The target was an XRE family transcriptional regulator from Eubacteriales.

Target sequence: MSLEKNIARFIKNRGIQLTVISRATGIPYMALYDTFFNEKKERQIRGKELIAVSDFLGINPKEFTDNSDGEGTREK

Starting antibody Fv, with heavy (H:) and light (L:) chains each numbered sequentially: VH: EVQLQQSGPELVKPGASVKISCKASGYTSTFSYINWVKQSHGKNLEWIGLIDTEDGKTRYNQKFKGKATLTVDKSSRTAYMELLSLTSEDSAVYYCARSLVVDFQLQVWGAGTTVTVSS VL: DIQMTQTTSSLSASLGDRVTISCRASQDIGLYLHWYQQKPDGTVNLLIFYTNILQSGVPSRFSGSGSGTDYSLTISNLEQEDIATYFCQQTLSYPHTFGGGTKLEIK

Modelled complex:
């Protein structure tokens, strides 16, 4: 899975809504949707967006690369 | 471009069962719920429940437990709702609608399936 | 269950008018409020979600507002194609519930 897909799985498994992420990070809702959940567009996350989302979620994005299970190494 | 194709109208007798289908096209089944909605007399909308199209887990409105059963066939990308022990009060239009698993607004709706229960 | 009330069941307006449709929740729904349009042929479209986010492809003359228990949908510069029934829905808690609908007619 891609970085974006792995983070999307984490978001789903924690029950976190995109509207909450959008408000907390200032990233427009549609940008988050196109990045994480729009399989037709598969928008690549931008560097500043990745930092903001990772800080909000409390994750290390390096743990969500193609070889991860989408939960990170230290989370259930 | 995302579409939900529902099965055609059903005319059924009281006490019978009916199974309605909702076939998805234009997207994969990941991160999706198929929701079911009843519309009585062309007016009132009631949320019946939802099914996760990836793992088949369901959530029901308590009002419809024992009346409705939701299933999914991933290989055909088709969700099903079975209505049991039909009465005239079950006569309605039934919609399927897609939401994300992380947001619950109903982004895409099927055209509806009319169920008529007549004695 | 959270009850959603649209006190106006039917509304008549003229082309070009500004129309506001109200929706009230029985308790605070935290902005988890969505608006749907059902055309006379039965076609249902999402217009606005999470109170004020416009769905892709929806004209900007549609807008939403509200908080807590009180929400509204505004249609500015009413057009013939806006003849429809409008439903609100809350998704804060299960079961997700709809308002009774407001039918909009053009004089």
């Amino acid at each position: 899975m891609s970085l974006e897909k792995n983070i999307a799985r984490f978001i789903k498994n924690r029950g976190i809504q995109l509207t909450v992420i959008s408000r907390a990070t200032g990233i427009p809702y549609m940008a988050l949707y196109d990045t994480f959940f729009n399989e037709k567009k598969e928008r690549q996350i931008r560097g500043k967006e990745l930092i903001a989302v990772s800080d909000f979620l409390g994750i290390n994005p390096k743990e969500f690369t193609d070889n991860s299970d989408g939960e990170g190494t230290r989370e259930k | 471009e995302v579409q939900l194709q529902q099965s055609g109208p059903e005319l059924v007798k009281p006490g019978a069962s009916v199974k309605i289908s909702c076939k998805a096209s234009g997207y994969t089944s990941t991160f999706s719920y198929i929701n079911w909605v009843k519309q009585s007399h062309g007016k009132n909308l009631e949320w019946i429940g939802l099914i996760d199209t990836e793992d088949g887990k369901t959530r029901y409105n308590q009002k419809f437990k024992g009346k409705a059963t939701l299933t999914v066939d991933k290989s055909s990308r088709t969700a099903y709702m079975e209505l049991l022990s039909l009465t005239s009060e079950d006569s309605a239009v039934y919609y399927c609608a897609r939401s994300l698993v992380v947001d619950f607004q109903l982004q895409v709706w099927g055209a509806g399936t009319t169920v008529t229960v007549s004695s | 269950d959270i009850q959603m009330t649209q006190t106006t069941s039917s509304l008549s307006a003229s082309l070009g008018d500004r129309v506001t449709i109200s929706c009230r929740a029985s308790q605070d729904i935290g902005l988890y409020l969505h608006w749907y349009q059902q055309k006379p042929d039965g076609t249902v479209n999402l217009l606005i979600f999470y109170t004020n986010i416009l769905q892709s492809g929806v004209p900007s003359r549609f807008s939403g507002s509200g908080s807590g228990t009180d929400y509204s949908l505004t249609i500015s510069n009413l057009e013939q194609e806006d003849i429809a029934t409008y439903f609100c829905q809350q998704t804060l808690s299960y079961p997700h519930t709809f308002g009774g609908g407001t039918k909009l007619e053009i004089k």

All structures and binding outcomes described here were computed, not measured.

## Variant 1: H:D52S

The change H:D52S replaced a CDR-H2 aspartate that formed a salt bridge with target K12. Predicted binding was reduced, and the variant could not be placed reliably on the target. Serine carries no charge, so losing the attraction to the lysine was the likely cause.

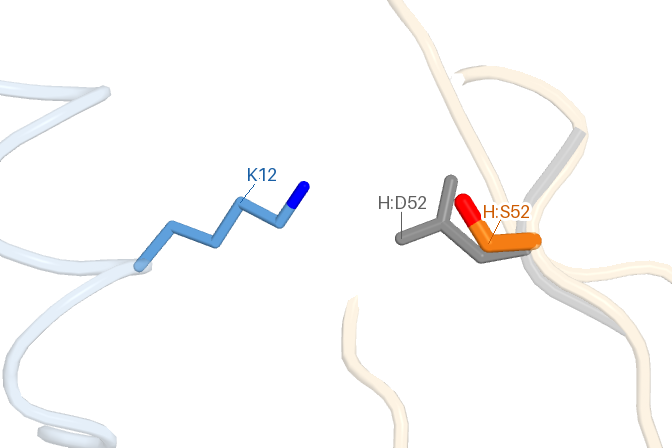
H:D52S overlaid on the parent pose near target K12, with the old side chain gray, the new one orange and target residues blue. Dashes in these pictures mark polar contacts in a single prediction; the discussion ignores those that don't recur across predictions.

## Variant 2: H:Y33S and L:L31Y

H:Y33S removed a ring with no stable target contact, while L:L31Y enlarged a CDR-L1 residue that only grazed target R23. Predicted binding improved, and both changes entered the parent sequence. L:Y31 now lay against R23, L:Y50 shifted its packing from R23 to target Y29, and H:S33 remained unengaged. An aromatic ring plausibly suited the arginine's flat guanidinium group, although neither change was tested alone.

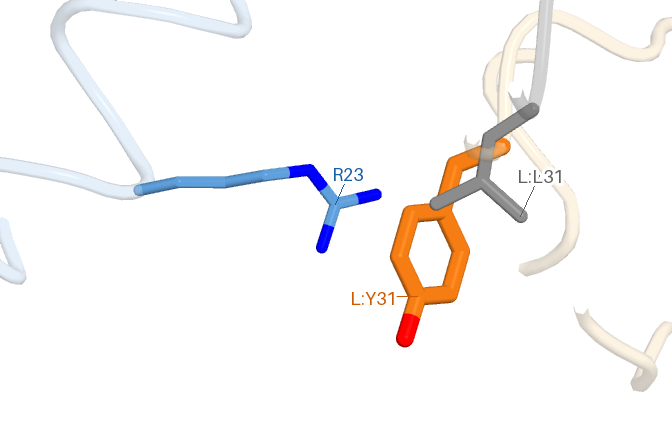
L:L31Y beside target R23.

## Variant 3: H:D103G and L:Y32W

H:D103G removed a CDR-H3 side chain that touched and hydrogen-bonded to target Y29, and L:Y32W enlarged a CDR-L1 ring resting on target T19. The pair greatly reduced predicted binding, leaving no dependable model of the complex. A lost hydrogen bond, a more flexible loop or crowding by tryptophan could each have contributed.

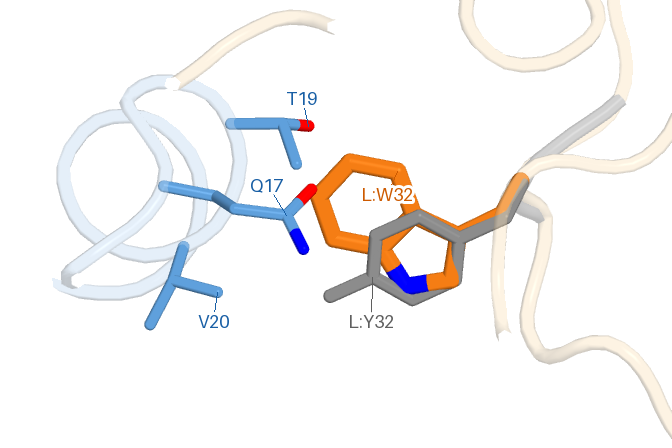
L:Y32W overlaid on the parent pose near target Q17, T19 and V20.

## Variant 4: H:F31D

In CDR-H1, H:F31D replaced a phenylalanine nestled against target A8, R9, K12 and F37. Predicted binding was sharply reduced, and no convincing arrangement emerged. Despite its positive charges, this patch appeared to need a nonpolar partner for the alanine, the aromatic ring and the hydrocarbon stems of the basic residues.

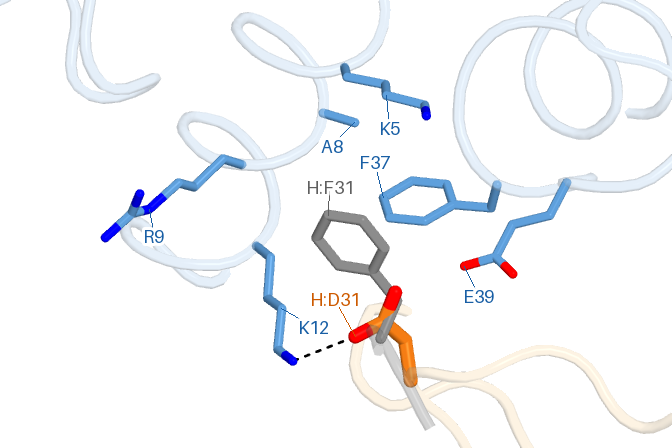
H:F31D among target K5, A8, R9, K12, F37 and E39.

## Variant 5: L:F49V

L:F49V shrank a framework residue that touched target Y29. Predicted binding was essentially unchanged, and the parent sequence kept phenylalanine. Valine still reached Y29, suggesting that a smaller hydrophobic group sufficed. Elsewhere, L:Y31 gained a hydrogen bond to target T19 and L:I53 met target M30, while H:F104 lost its packing against target Q17.

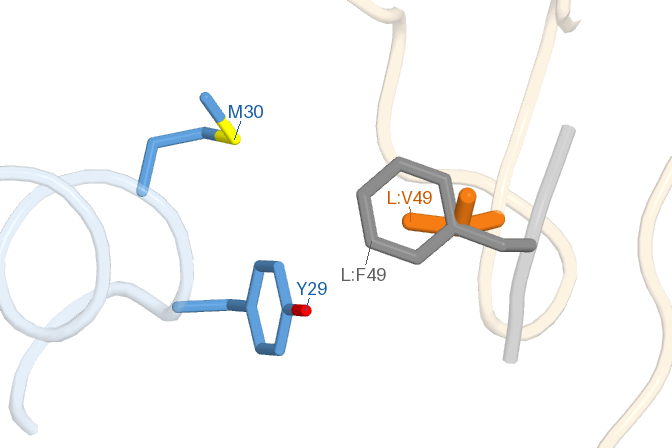
L:F49V beside target Y29 and M30.

## Variant 6: H:E54D and H:V102I

H:E54D shortened a CDR-H2 acid that formed salt bridges with target R9 and K12. H:V102I enlarged a CDR-H3 residue lying against target I11, K12 and F37. Together they reduced predicted binding, and the new contacts were uncertain. Aspartate may have fallen short of its partners, or isoleucine may have fitted poorly.

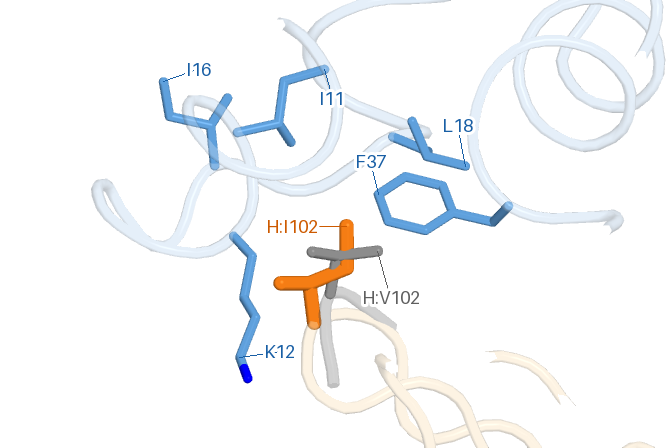
H:V102I among target I11, K12, I16, L18 and F37.

## Variant 7: H:D52E and L:Y50L

H:D52E lengthened an acid paired with target K12. In CDR-L2, L:Y50L replaced a tyrosine that hydrogen-bonded to target Q17 and touched target T19 and Y29. A large reduction in predicted binding followed, with no reliable placement. Leucine lacks both ring and hydroxyl, and glutamate may have mispositioned the charge, but these effects could not be separated.

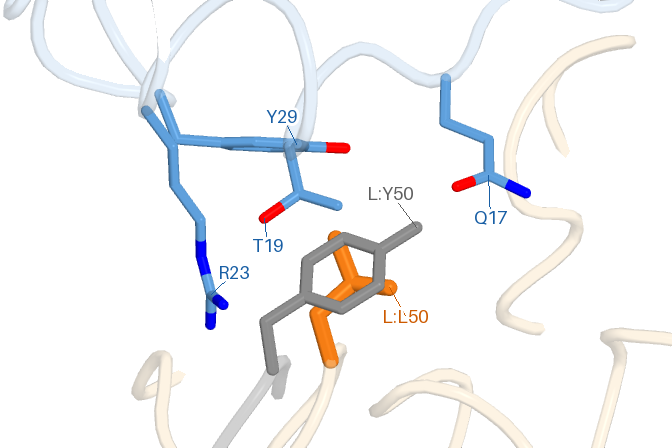
L:Y50L near target Q17, T19, R23 and Y29.

## Variant 8: H:L100F

H:L100F put a ring where a CDR-H3 leucine had rested against target Y33 and F37. Predicted binding was greatly reduced, and the complex could not be modelled with confidence. Although its neighbours were aromatic, phenylalanine was probably too bulky or rigid for the space.

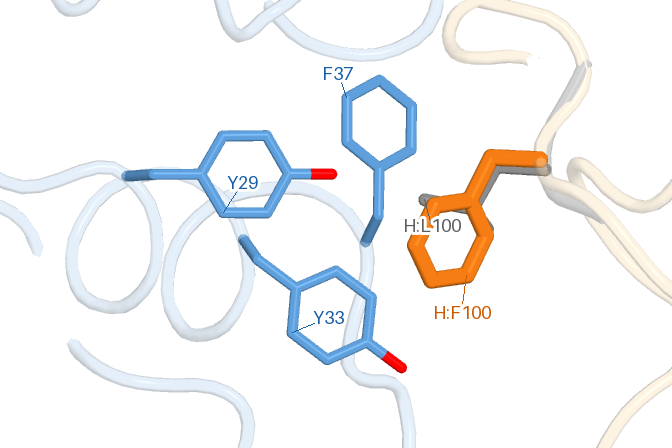
H:L100F near target Y29, Y33 and F37.

## Variant 9: H:D103W

H:D103W exchanged the aspartate that contacted and hydrogen-bonded to target Y29 for tryptophan. This single change strongly reduced predicted binding and left the interface undefined. Like the earlier glycine variant, it was consistent with a need for a compact hydrogen-bond acceptor here.

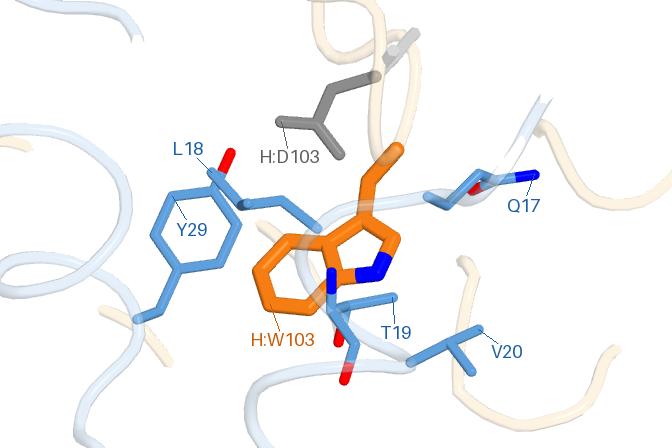
H:D103W overlaid on the parent pose near target Q17, L18, T19, V20 and Y29.

## Variant 10: H:R98S and H:F104L

Within CDR-H3, H:R98S replaced an arginine that merely brushed target Y33, and H:F104L replaced a ring lying against target Q17. Predicted binding was much reduced, with no trustworthy structure. These modest contacts did not explain so large an effect. One possibility was that the arginine, at the base of the loop, supported its shape.

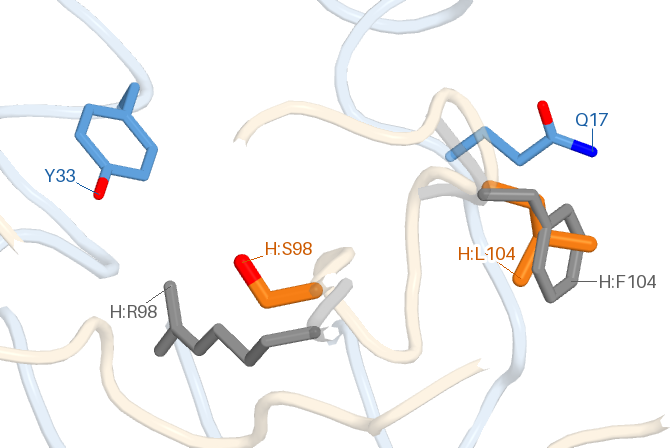
H:F104L and H:R98S with target Q17 and Y33.

## Variant 11: H:T28S and H:D55E

H:T28S trimmed a CDR-H1 residue hydrogen-bonded to target E39, while H:D55E extended a CDR-H2 acid that formed a salt bridge with target K12. The result was improved predicted binding, and the parent sequence took up both changes. Both interactions persisted, so the contacts offered no clear explanation, though either might have gained a better geometry.

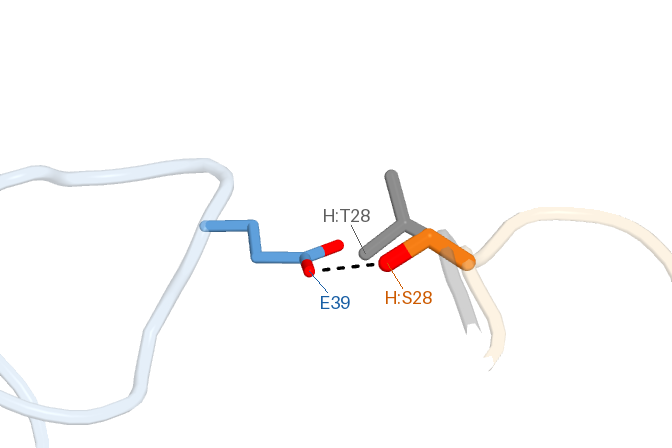
H:T28S beside target E39.

## Variant 12: H:F31L and H:V102M

H:F31L removed the ring contacting target A8, R9, K12 and F37. H:V102M replaced the valine that touched target I11, K12 and F37 and shared a backbone-to-backbone hydrogen bond with target L18. Predicted binding was severely reduced, and no clear binding mode remained. Both replacements were hydrophobic, which suggested that shape also mattered at one or both sites.

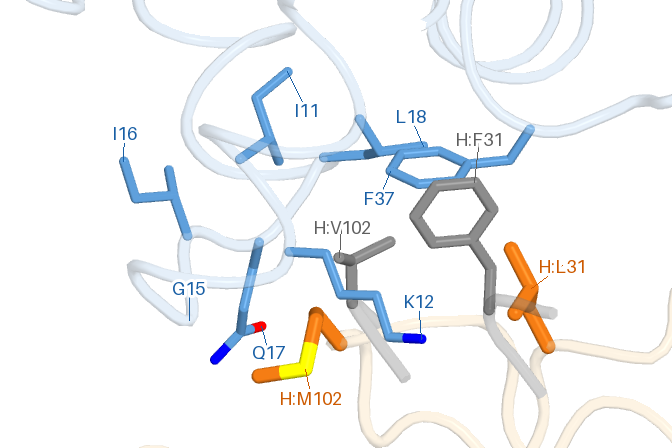
H:V102M and H:F31L near target I11, K12, L18 and F37.

## Variant 13: H:V102L

H:V102L altered only that valine, which sat against target I11, K12 and F37 with its backbone bonded to target L18. Predicted binding was greatly improved, and the variant became the parent sequence. The leucine instead lay along the target loop of G15, I16 and Q17, making a backbone hydrogen bond to Q17. H:D103 took over packing against Q17 from H:F104 and hydrogen-bonded to the backbone of target T19, while H:R98 gained a hydrogen bond to target Y33. Leucine branches farther from the backbone than valine or isoleucine, and methionine is unbranched, so its particular shape may have let CDR-H3 settle more favorably.

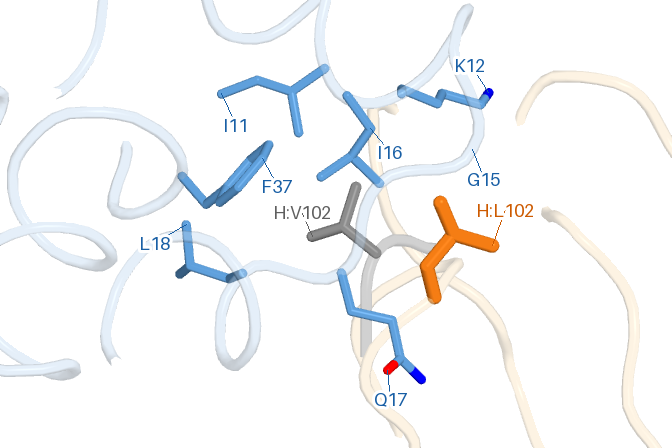
H:V102L among target I11, K12, G15, I16, Q17, L18 and F37.

## Variant 14: H:F104P and L:L54Q

H:F104P replaced a ring that now only skimmed target Q17, and L:L54Q altered a CDR-L2 residue without lasting target contact. Predicted binding stayed about the same, and neither change was kept. The new residues were as uninvolved as the old, which probably explained the tolerance. H:L102 gained contact with target K12, while L:Y32 lost its packing against Q17.

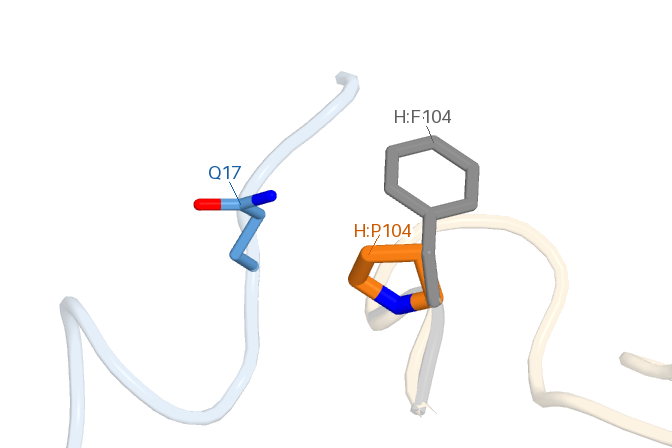
H:F104P beside target Q17.

## Variant 15: H:L102V and L:Y31F

H:L102V restored valine where leucine had lined target G15, I16 and Q17. L:Y31F removed the hydroxyl from a tyrosine that touched target T19 and R23 and hydrogen-bonded to T19. Predicted binding was greatly reduced. Valine returned to target K12 and F37, and phenylalanine retained only R23. H:R98 lost its hydrogen bond to target Y33, and H:D103 its packing against target Q17 and L18. Given variant 13, the reversion probably explained much of the loss, while the hydroxyl's share remained unknown.

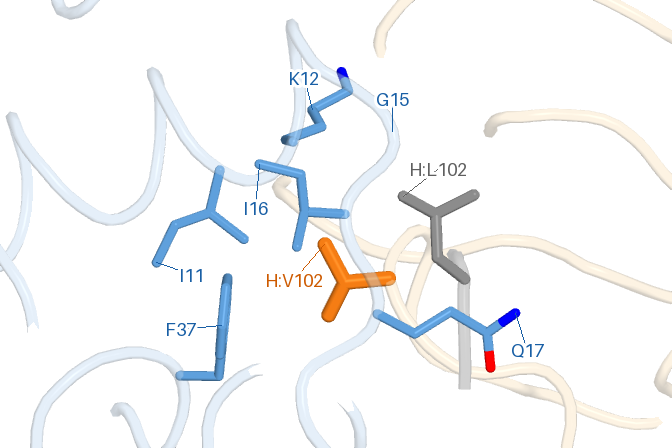
H:L102V among target I11, K12, G15, I16, Q17 and F37.

## The resulting design

The best design overall was variant 13, which carried H:T28S, H:Y33S, H:D55E, H:V102L and L:L31Y. Its predicted binding was greatly improved over the start, and its interface was modelled with confidence.

Final sequence: VH: EVQLQQSGPELVKPGASVKISCKASGYSSTFSSINWVKQSHGKNLEWIGLIDTEEGKTRYNQKFKGKATLTVDKSSRTAYMELLSLTSEDSAVYYCARSLVLDFQLQVWGAGTTVTVSS VL: DIQMTQTTSSLSASLGDRVTISCRASQDIGYYLHWYQQKPDGTVNLLIFYTNILQSGVPSRFSGSGSGTDYSLTISNLEQEDIATYFCQQTLSYPHTFGGGTKLEIK

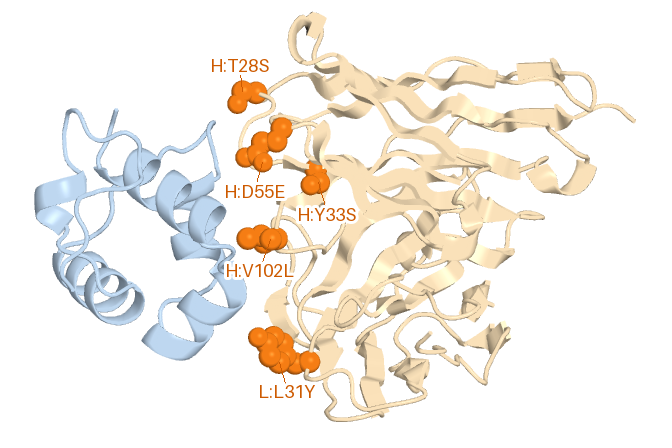
The final complex, with the target pale blue, the binder pale orange and side chains that differ from the start as orange spheres.

The predictions favored an aromatic H:F31 against target A8, R9, K12 and F37, with acids at H:52, H:54 and H:55 around K12 and small hydroxyl residues at H:28 and H:30 facing target E39. In CDR-H3, they favored leucine at H:100 against target Y33 and F37, leucine at H:102 along target G15 to Q17, and aspartate at H:103 bonding to target Y29. Tyrosines at L:31, L:32 and L:50 covered target Q17, T19, R23 and Y29, although none was varied alone.

L:49, L:54 and, with H:L102 present, H:104 tolerated the changes tried. The predictions argued against removing the charge at H:52, adding a negative one at H:31, or placing large rings at H:100 or H:103. Less certainly, they also discouraged replacing H:R98.